Target: Core-binding (CB) domain-containing protein from bacterium ADurb.Bin236

Target sequence: MATKKAKEITFEKAIPAFLKYLTDEGKNERTVAVYGRCLENVATHFGADKPLGKLTPATIGTFFKSDALLKKPNGKAKSEITVTQNKRVFRMMLVWAQEKGYLAEVPLPKSEMKKGRAQEGTDADAGNAADAPQGN

Starting minibinder: QSSEERYRRVRRFLREGAREFPEYRDLLEIAMRIIKDPEELIKEVENLLDDLDDPYLIRLYRRYM

All structures and binding outcomes described here were computed, not measured.

## Candidate 1: Glu29Asn

Predicted engagement of the target by the Glu29Asn variant intensified. Binder position 29, in helix 2, had no lasting contact with the target before or after, so the contacts did not explain the gain. The variant became the running best.

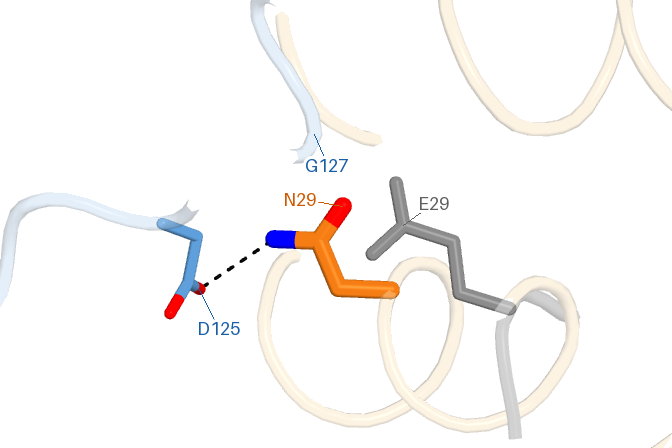
Glu29Asn, with the old side chain in gray, the new one in orange, and target Asp125 and Gly127 in blue. Here and below, any dashes link polar atoms that lie close in one sampled model; the description keeps to bonds found in a majority of the models.

## Candidate 2: Asn29Glu + Ile30Met + Ile34Glu + Ile35Val

Relative to the running best, Asn29Glu + Ile30Met + Ile34Glu + Ile35Val greatly weakened the modelled association. The binder shifted, although Met30 still lay against target Ile81, Thr84 and Gln85, and Val35 against Ile81. Binder Ile34 had rested on target Glu80, whereas Glu34 found no partner, perhaps through charge repulsion. The set also undid the helpful Glu29Asn, and it was dropped.

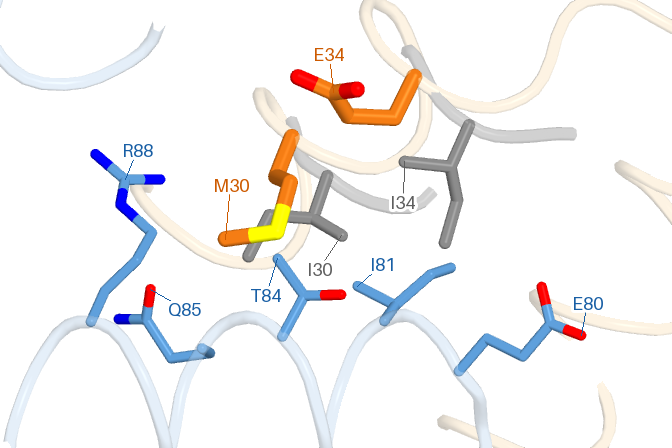
Ile30Met and Ile34Glu with target Glu80, Ile81, Thr84, Gln85 and Arg88.

## Candidate 3: Arg33Glu + Glu40Lys

The Arg33Glu + Glu40Lys variant was predicted to bind far more avidly than the running best. In binder helix 2, Arg33 had only grazed target Thr84, while Glu33 formed a salt bridge with target Arg88. In helix 3, Lys40 turned a like-charge encounter with target Glu80 into a salt bridge. Charge complementarity probably explained the gain, and both substitutions were carried forward.

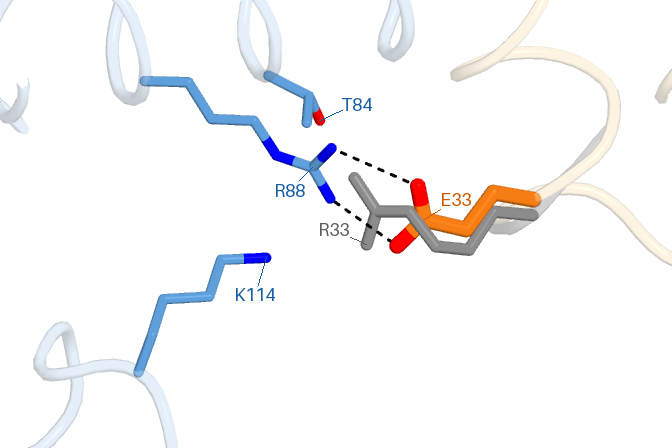
Arg33Glu with target Thr84, Arg88 and Lys114.

## Candidate 4: Asp26Phe + Leu27His + Ile30Asn + Asp51Tyr

With Asp26Phe + Leu27His + Ile30Asn + Asp51Tyr, expected engagement faded sharply, and the binder could not be placed reliably. Its Asp26 had hydrogen-bonded to target Tyr35, its Asp51 had paired with target Lys72, and its Leu27 and Ile30 had covered target Ile81 and Gln85. Disturbing polar anchors and hydrophobic packing together was probably too much. The set was discarded.

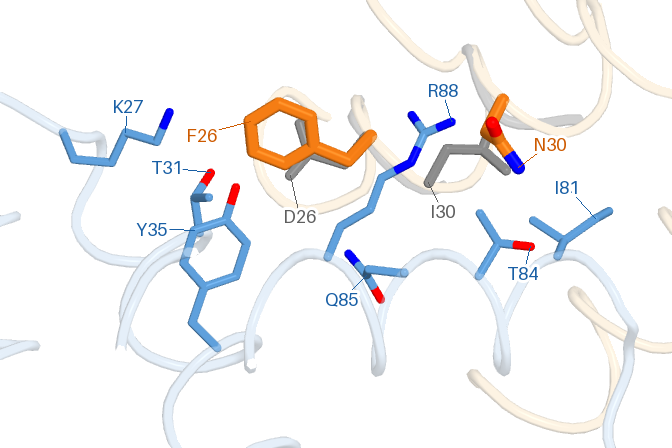
Asp26Phe and Ile30Asn laid onto the earlier pose, with target Tyr35, Ile81, Thr84 and Gln85.

## Candidate 5: Ala31Ser

For the Ala31Ser variant, computed binding deteriorated. Both side chains at this helix 2 position sat against target Ile81, suggesting that a hydroxyl suited the hydrophobic contact less well than a plain methyl. Ala31 stayed.

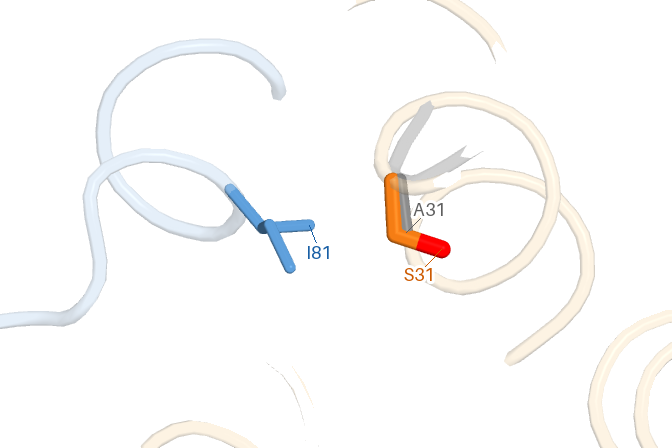
Ala31Ser with target Ile81, the old binder laid onto the new pose.

## Candidate 6: Tyr7Gly + Leu27Asn

Modelled engagement by the Tyr7Gly + Leu27Asn variant grew stronger. Binder position 7, in helix 1, had no stable target contact either way. In helix 2, Asn27 kept the leucine's contact with target Gln85 but gave up Ile81. These contacts offered no clear reason for the improvement. Both substitutions joined the running best.

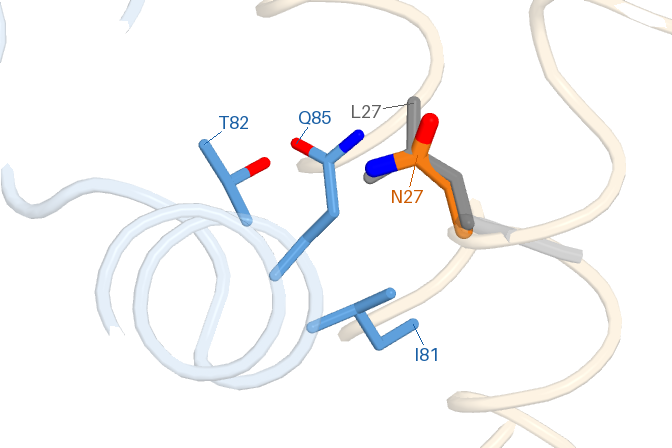
Leu27Asn with target Ile81, Thr82 and Gln85.

## Candidate 7: Ile30Arg + Glu33Ala + Lys40Tyr + Asp51Ser

Compared with the running best, Ile30Arg + Glu33Ala + Lys40Tyr + Asp51Ser severely weakened the predicted association, leaving no trustworthy pose. The set removed the charges that had paired with target Arg88, Glu80 and Lys72, and put a charge where binder Ile30 had covered target Ile81. Any of these could have contributed, and none was kept.

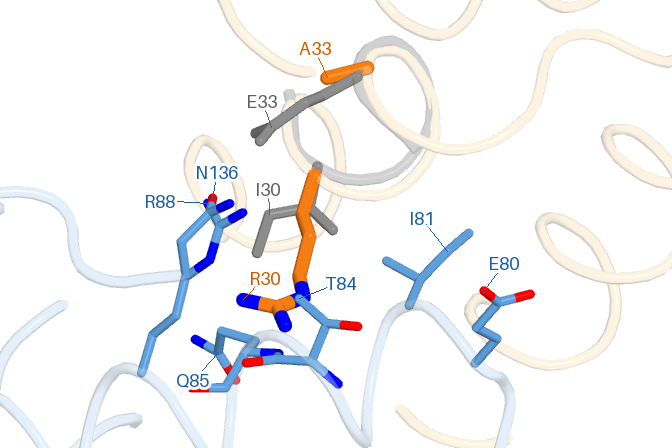
Ile30Arg and Glu33Ala laid onto the earlier pose, with target Glu80, Ile81 and Arg88.

## Candidate 8: Glu33Phe + Glu44Asp

The Glu33Phe + Glu44Asp variant was expected to bind much less avidly than the running best. Binder Phe33 met target Gln119, and the salt bridge to Arg88 disappeared. In helix 3, Asp44 kept a backbone hydrogen bond to target Ser79 but lost the glutamate's other bonds to Ser79 and the Glu80 backbone, along with its Ile81 contact. Aspartate was plausibly too short, though it was not tested alone. The pair was dropped.

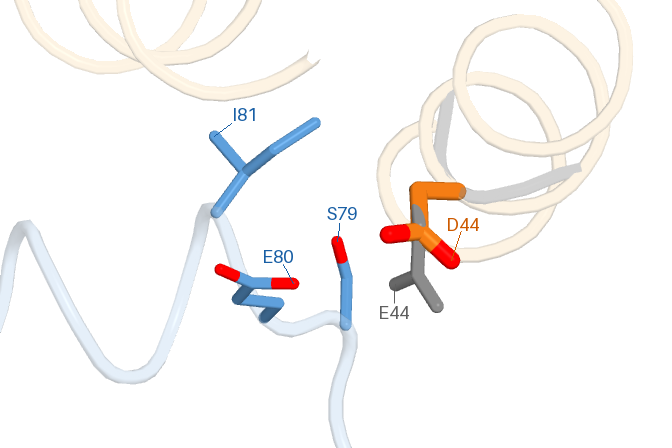
Glu44Asp with target Ser79, Glu80 and Ile81, the old binder laid onto the new pose.

## Candidate 9: Glu23Asn + Ala31Asp

The Glu23Asn + Ala31Asp variant's computed engagement fell steeply, and no dependable complex emerged. The binder loop lost the charge that had paired with target Arg30, while a carboxylate replaced the methyl facing target Ile81. The latter seemed especially unsuitable, given that even serine had been unfavorable there. Neither was retained.

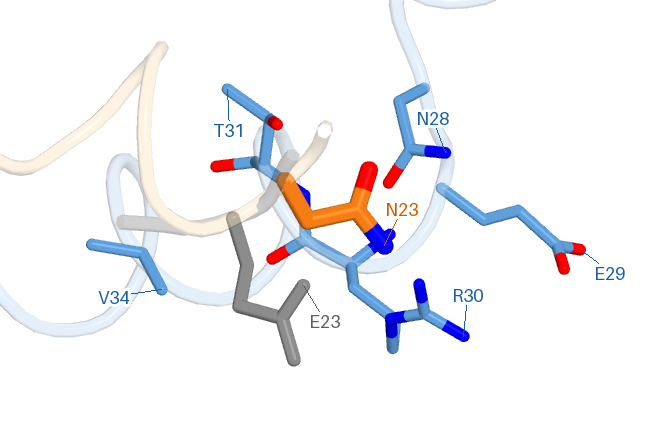
Glu23Asn laid onto the earlier pose, with target Asn28, Arg30 and Thr31.

## Candidate 10: Asn27Ile

For the Asn27Ile variant, predicted binding persisted essentially unchanged. Binder Ile27 kept contact with target Gln85, and both it and binder Ile34 now reached target Ile81. The extra hydrophobic contact brought no evident benefit, so Asn27 remained.

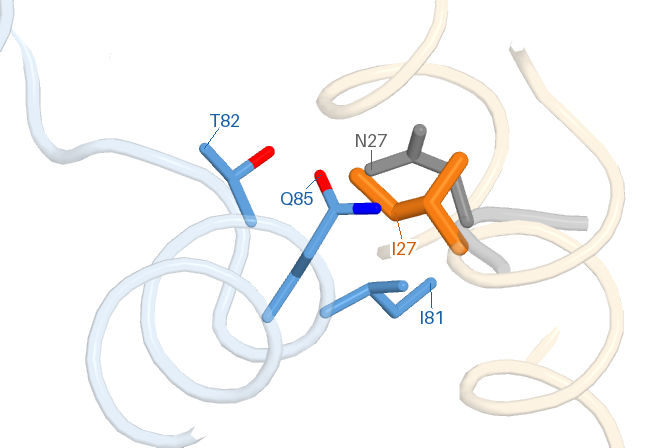
Asn27Ile with target Ile81, Thr82 and Gln85.

## Candidate 11: Ser3Ala + Met32Leu

Engagement by the Ser3Ala + Met32Leu variant was predicted to hold about level. Binder positions 3, in helix 1, and 32, in helix 2, had no persistent target contact before or after, consistent with a neutral result. The running best stood.

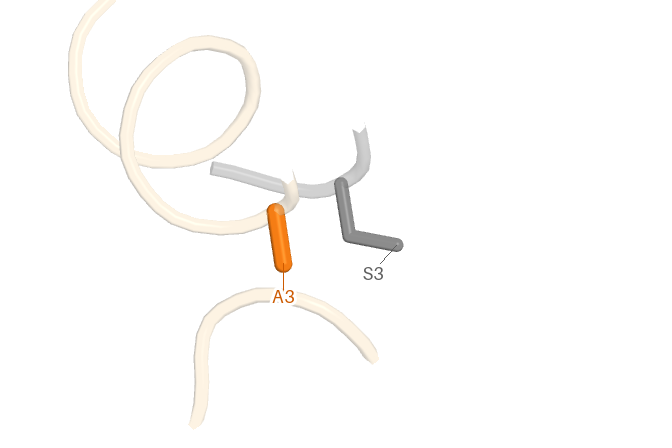
Ser3Ala, with no target residue near enough to draw.

## Candidate 12: Glu23Gln

Relative to the running best, Glu23Gln did not appreciably alter the modelled association. The binder loop residue still lay against target Arg30 but lost its salt bridge, while binder Asp50 gained one with target Lys76. Either the loop's charge mattered little or the new pairing compensated. Glu23 was kept.

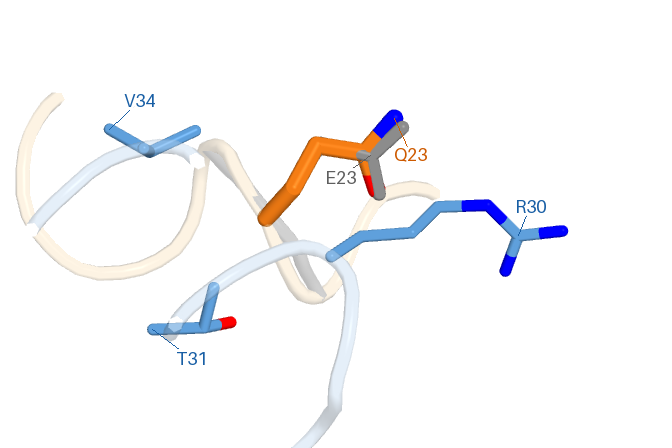
Glu23Gln with target Arg30, Thr31 and Val34, the old binder laid onto the new pose.

## Candidate 13: Leu28Phe + Met32Leu + Asn47Gln + Leu57Thr

The Leu28Phe + Met32Leu + Asn47Gln + Leu57Thr variant was predicted to bind more avidly than the running best. Of these binder positions, only 47, in helix 3, consistently touched the target. Gln47 preserved the hydrogen bond to the target's Ala77 backbone and the contact with Ser79, but lost the bond to Lys72. The contacts left the gain unexplained, and all four substitutions were carried forward.

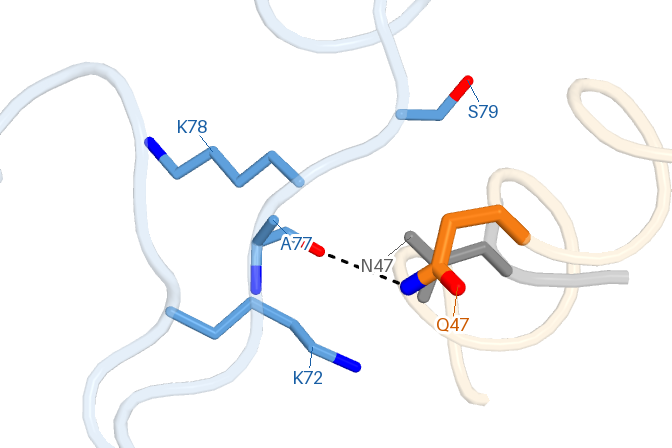
Asn47Gln with target Lys72, Ala77, Lys78 and Ser79.

## Candidate 14: Asp26Tyr + Ile30Leu

The Asp26Tyr + Ile30Leu variant's expected engagement faded. In binder helix 2, Tyr26 leaned on target Gln85 and Arg88 but lost the hydrogen bond to Tyr35, and Leu30 reached only target Ile81 and Thr84. Binder Pro22 and Glu33 also lost their links to target Thr31 and Arg88, respectively, suggesting that the new shapes unsettled their neighbors. The pair was set aside.

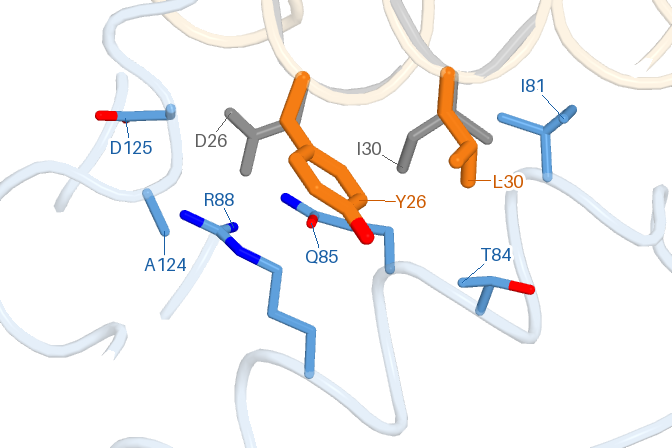
Asp26Tyr and Ile30Leu with target Ile81, Thr84, Gln85 and Arg88, the old binder laid onto the new pose.

## Candidate 15: Asp51Asn

For the Asp51Asn variant, computed binding deteriorated drastically. In binder helix 3, Asp51 had formed a salt bridge with target Lys72 and hydrogen bonds to target Thr82 and the Ser79 backbone. Asn51 merely brushed Lys72, and binder Asp50 lost its own bridge to that lysine. Since the amide is similar in size, the network probably depended on the carboxylate. Asp51 stayed.

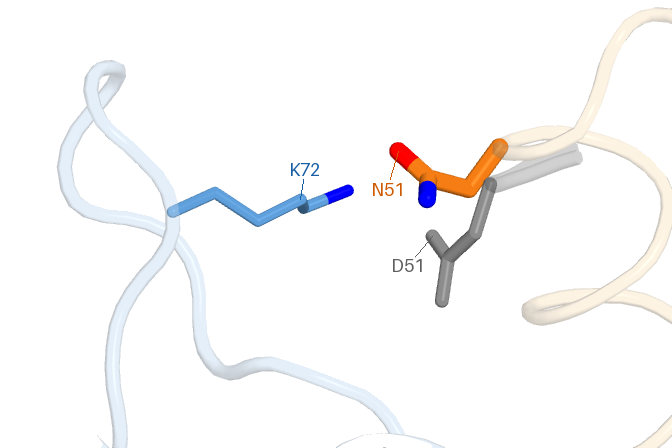
Asp51Asn with target Lys72, the old binder laid onto the new pose.

## Candidate 16: Glu33Asp + Ile34Asn

Modelled engagement by the Glu33Asp + Ile34Asn variant remained much the same. In binder helix 2, the shorter Asp33 lost the bridge to target Arg88, and Asn34 left target Glu80 to skim Thr84 and Arg88. Binder Ile35 and Glu44 picked up contact with Glu80, possibly compensating. The Arg88 bridge thus appeared dispensable here, but the pair was not adopted.

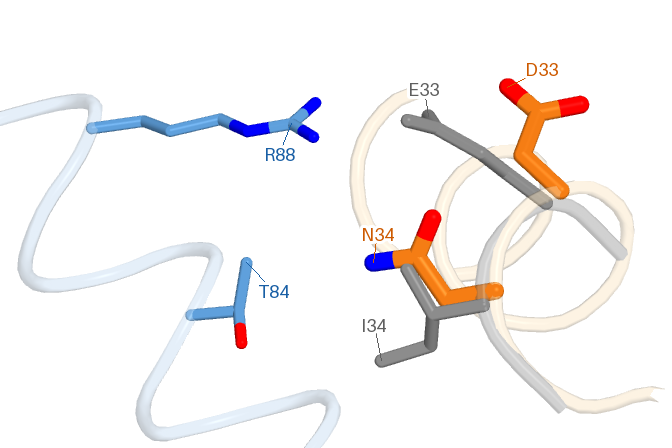
Glu33Asp and Ile34Asn with target Thr84 and Arg88, the old binder laid onto the new pose.

## Candidate 17: Pro22Trp

Against the running best, Pro22Trp made little difference to the predicted association. The binder loop kept its backbone hydrogen bond to target Thr31, and the tryptophan added contacts with target Asn28, Arg30 and Ala132, while binder Asn27 lost touch with target Gln85. The added bulk gave no net advantage, and Pro22 remained.

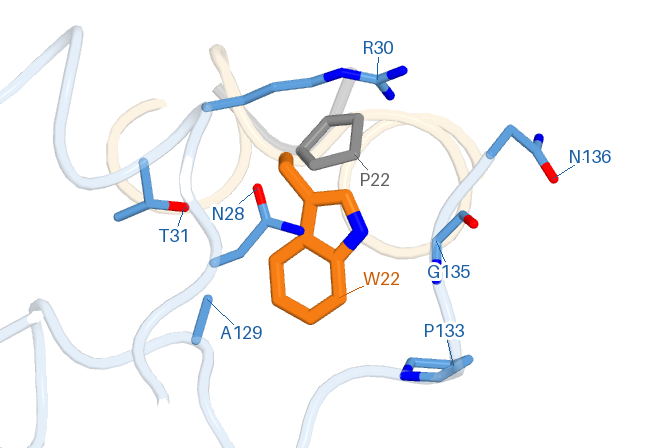
Pro22Trp with target Asn28, Arg30 and Thr31, the old binder laid onto the new pose.

## Candidate 18: Ile30Val + Gln47Thr

The Ile30Val + Gln47Thr variant was expected to bind about as well as the running best. Binder Val30 held target Ile81 and Thr84 but no longer reached Gln85 or Arg88. Binder Thr47 stayed against target Ser79 without the bond to Ala77, and binder Asp26 gained a hydrogen bond to target Gln85. The smaller side chains apparently preserved enough packing, but were not carried forward.

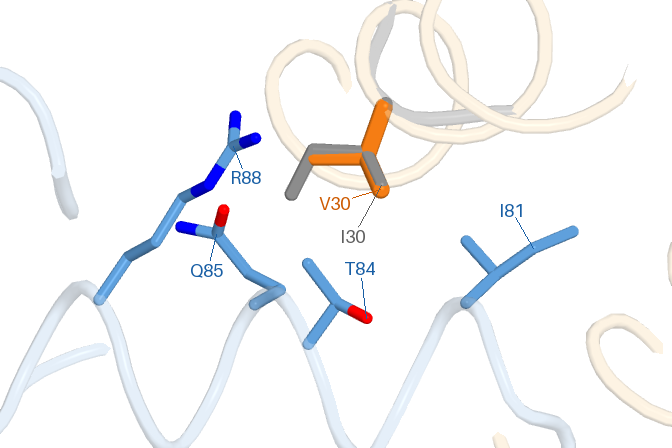
Ile30Val with target Ile81, Thr84, Gln85 and Arg88, the old binder laid onto the new pose.

## Candidate 19: Pro22Phe + Ala31Arg

With Pro22Phe + Ala31Arg, computed engagement dropped sharply, and the binder's placement became uncertain. Its loop position 22, beside target Thr31, had already tolerated an aromatic residue. The likelier cause was therefore the long, charged arginine where binder Ala31 had fitted against target Ile81. The pair was rejected.

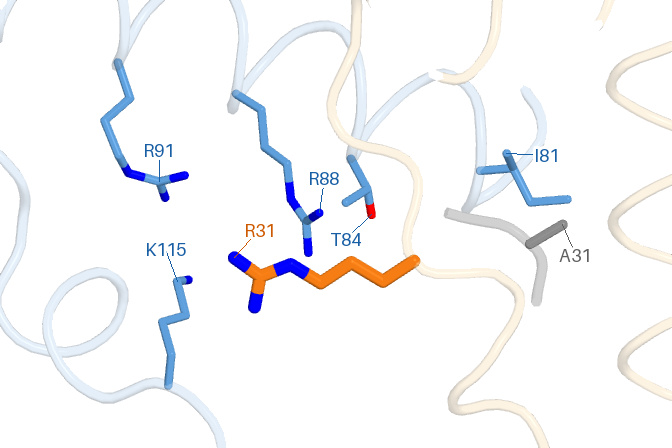
Ala31Arg laid onto the earlier pose, with target Ile81, Thr84 and Arg88.

## The final design and what the predictions favored

Candidate 13 was the overall best, with a confidently modelled interface and far stronger predicted binding than the start. It carried Tyr7Gly + Leu27Asn + Leu28Phe + Glu29Asn + Met32Leu + Arg33Glu + Glu40Lys + Asn47Gln + Leu57Thr.

Final sequence: QSSEERGRRVRRFLREGAREFPEYRDNFNIALEIIKDPEKLIKEVEQLLDDLDDPYTIRLYRRYM

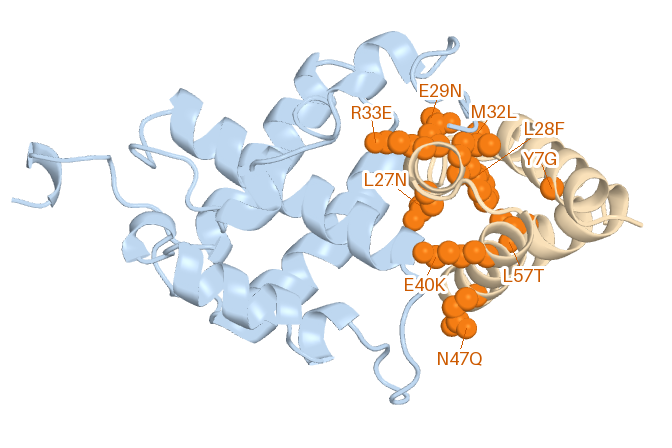
The final complex, with the target in pale blue, the binder in pale orange, and side chains that differ from the start as orange spheres.

The predictions favored a hydrophobic patch around target Ile81, supplied by binder Ile30, Ala31, Ile35 and Leu48. Position 31 did best small and nonpolar, while position 30 also accepted valine.

Around that patch, the clearest need was the carboxylate of binder Asp51, facing target Lys72, Ser79 and Thr82. Combined substitutions also supported binder Glu44 reaching target Ser79 and the Glu80 backbone, binder Asp26 bonding to target Tyr35, and binder Lys40 and Glu33 opposite target Glu80 and Arg88, although the Arg88 bridge was not always required. Binder positions 22, 23, 27 and 47 were more permissive.

The changes to avoid, by these predictions, were polar or bulky residues at binder position 31, neutralizing Asp51, placing like charges at 33 and 40 opposite their target partners, and replacing several anchors at once.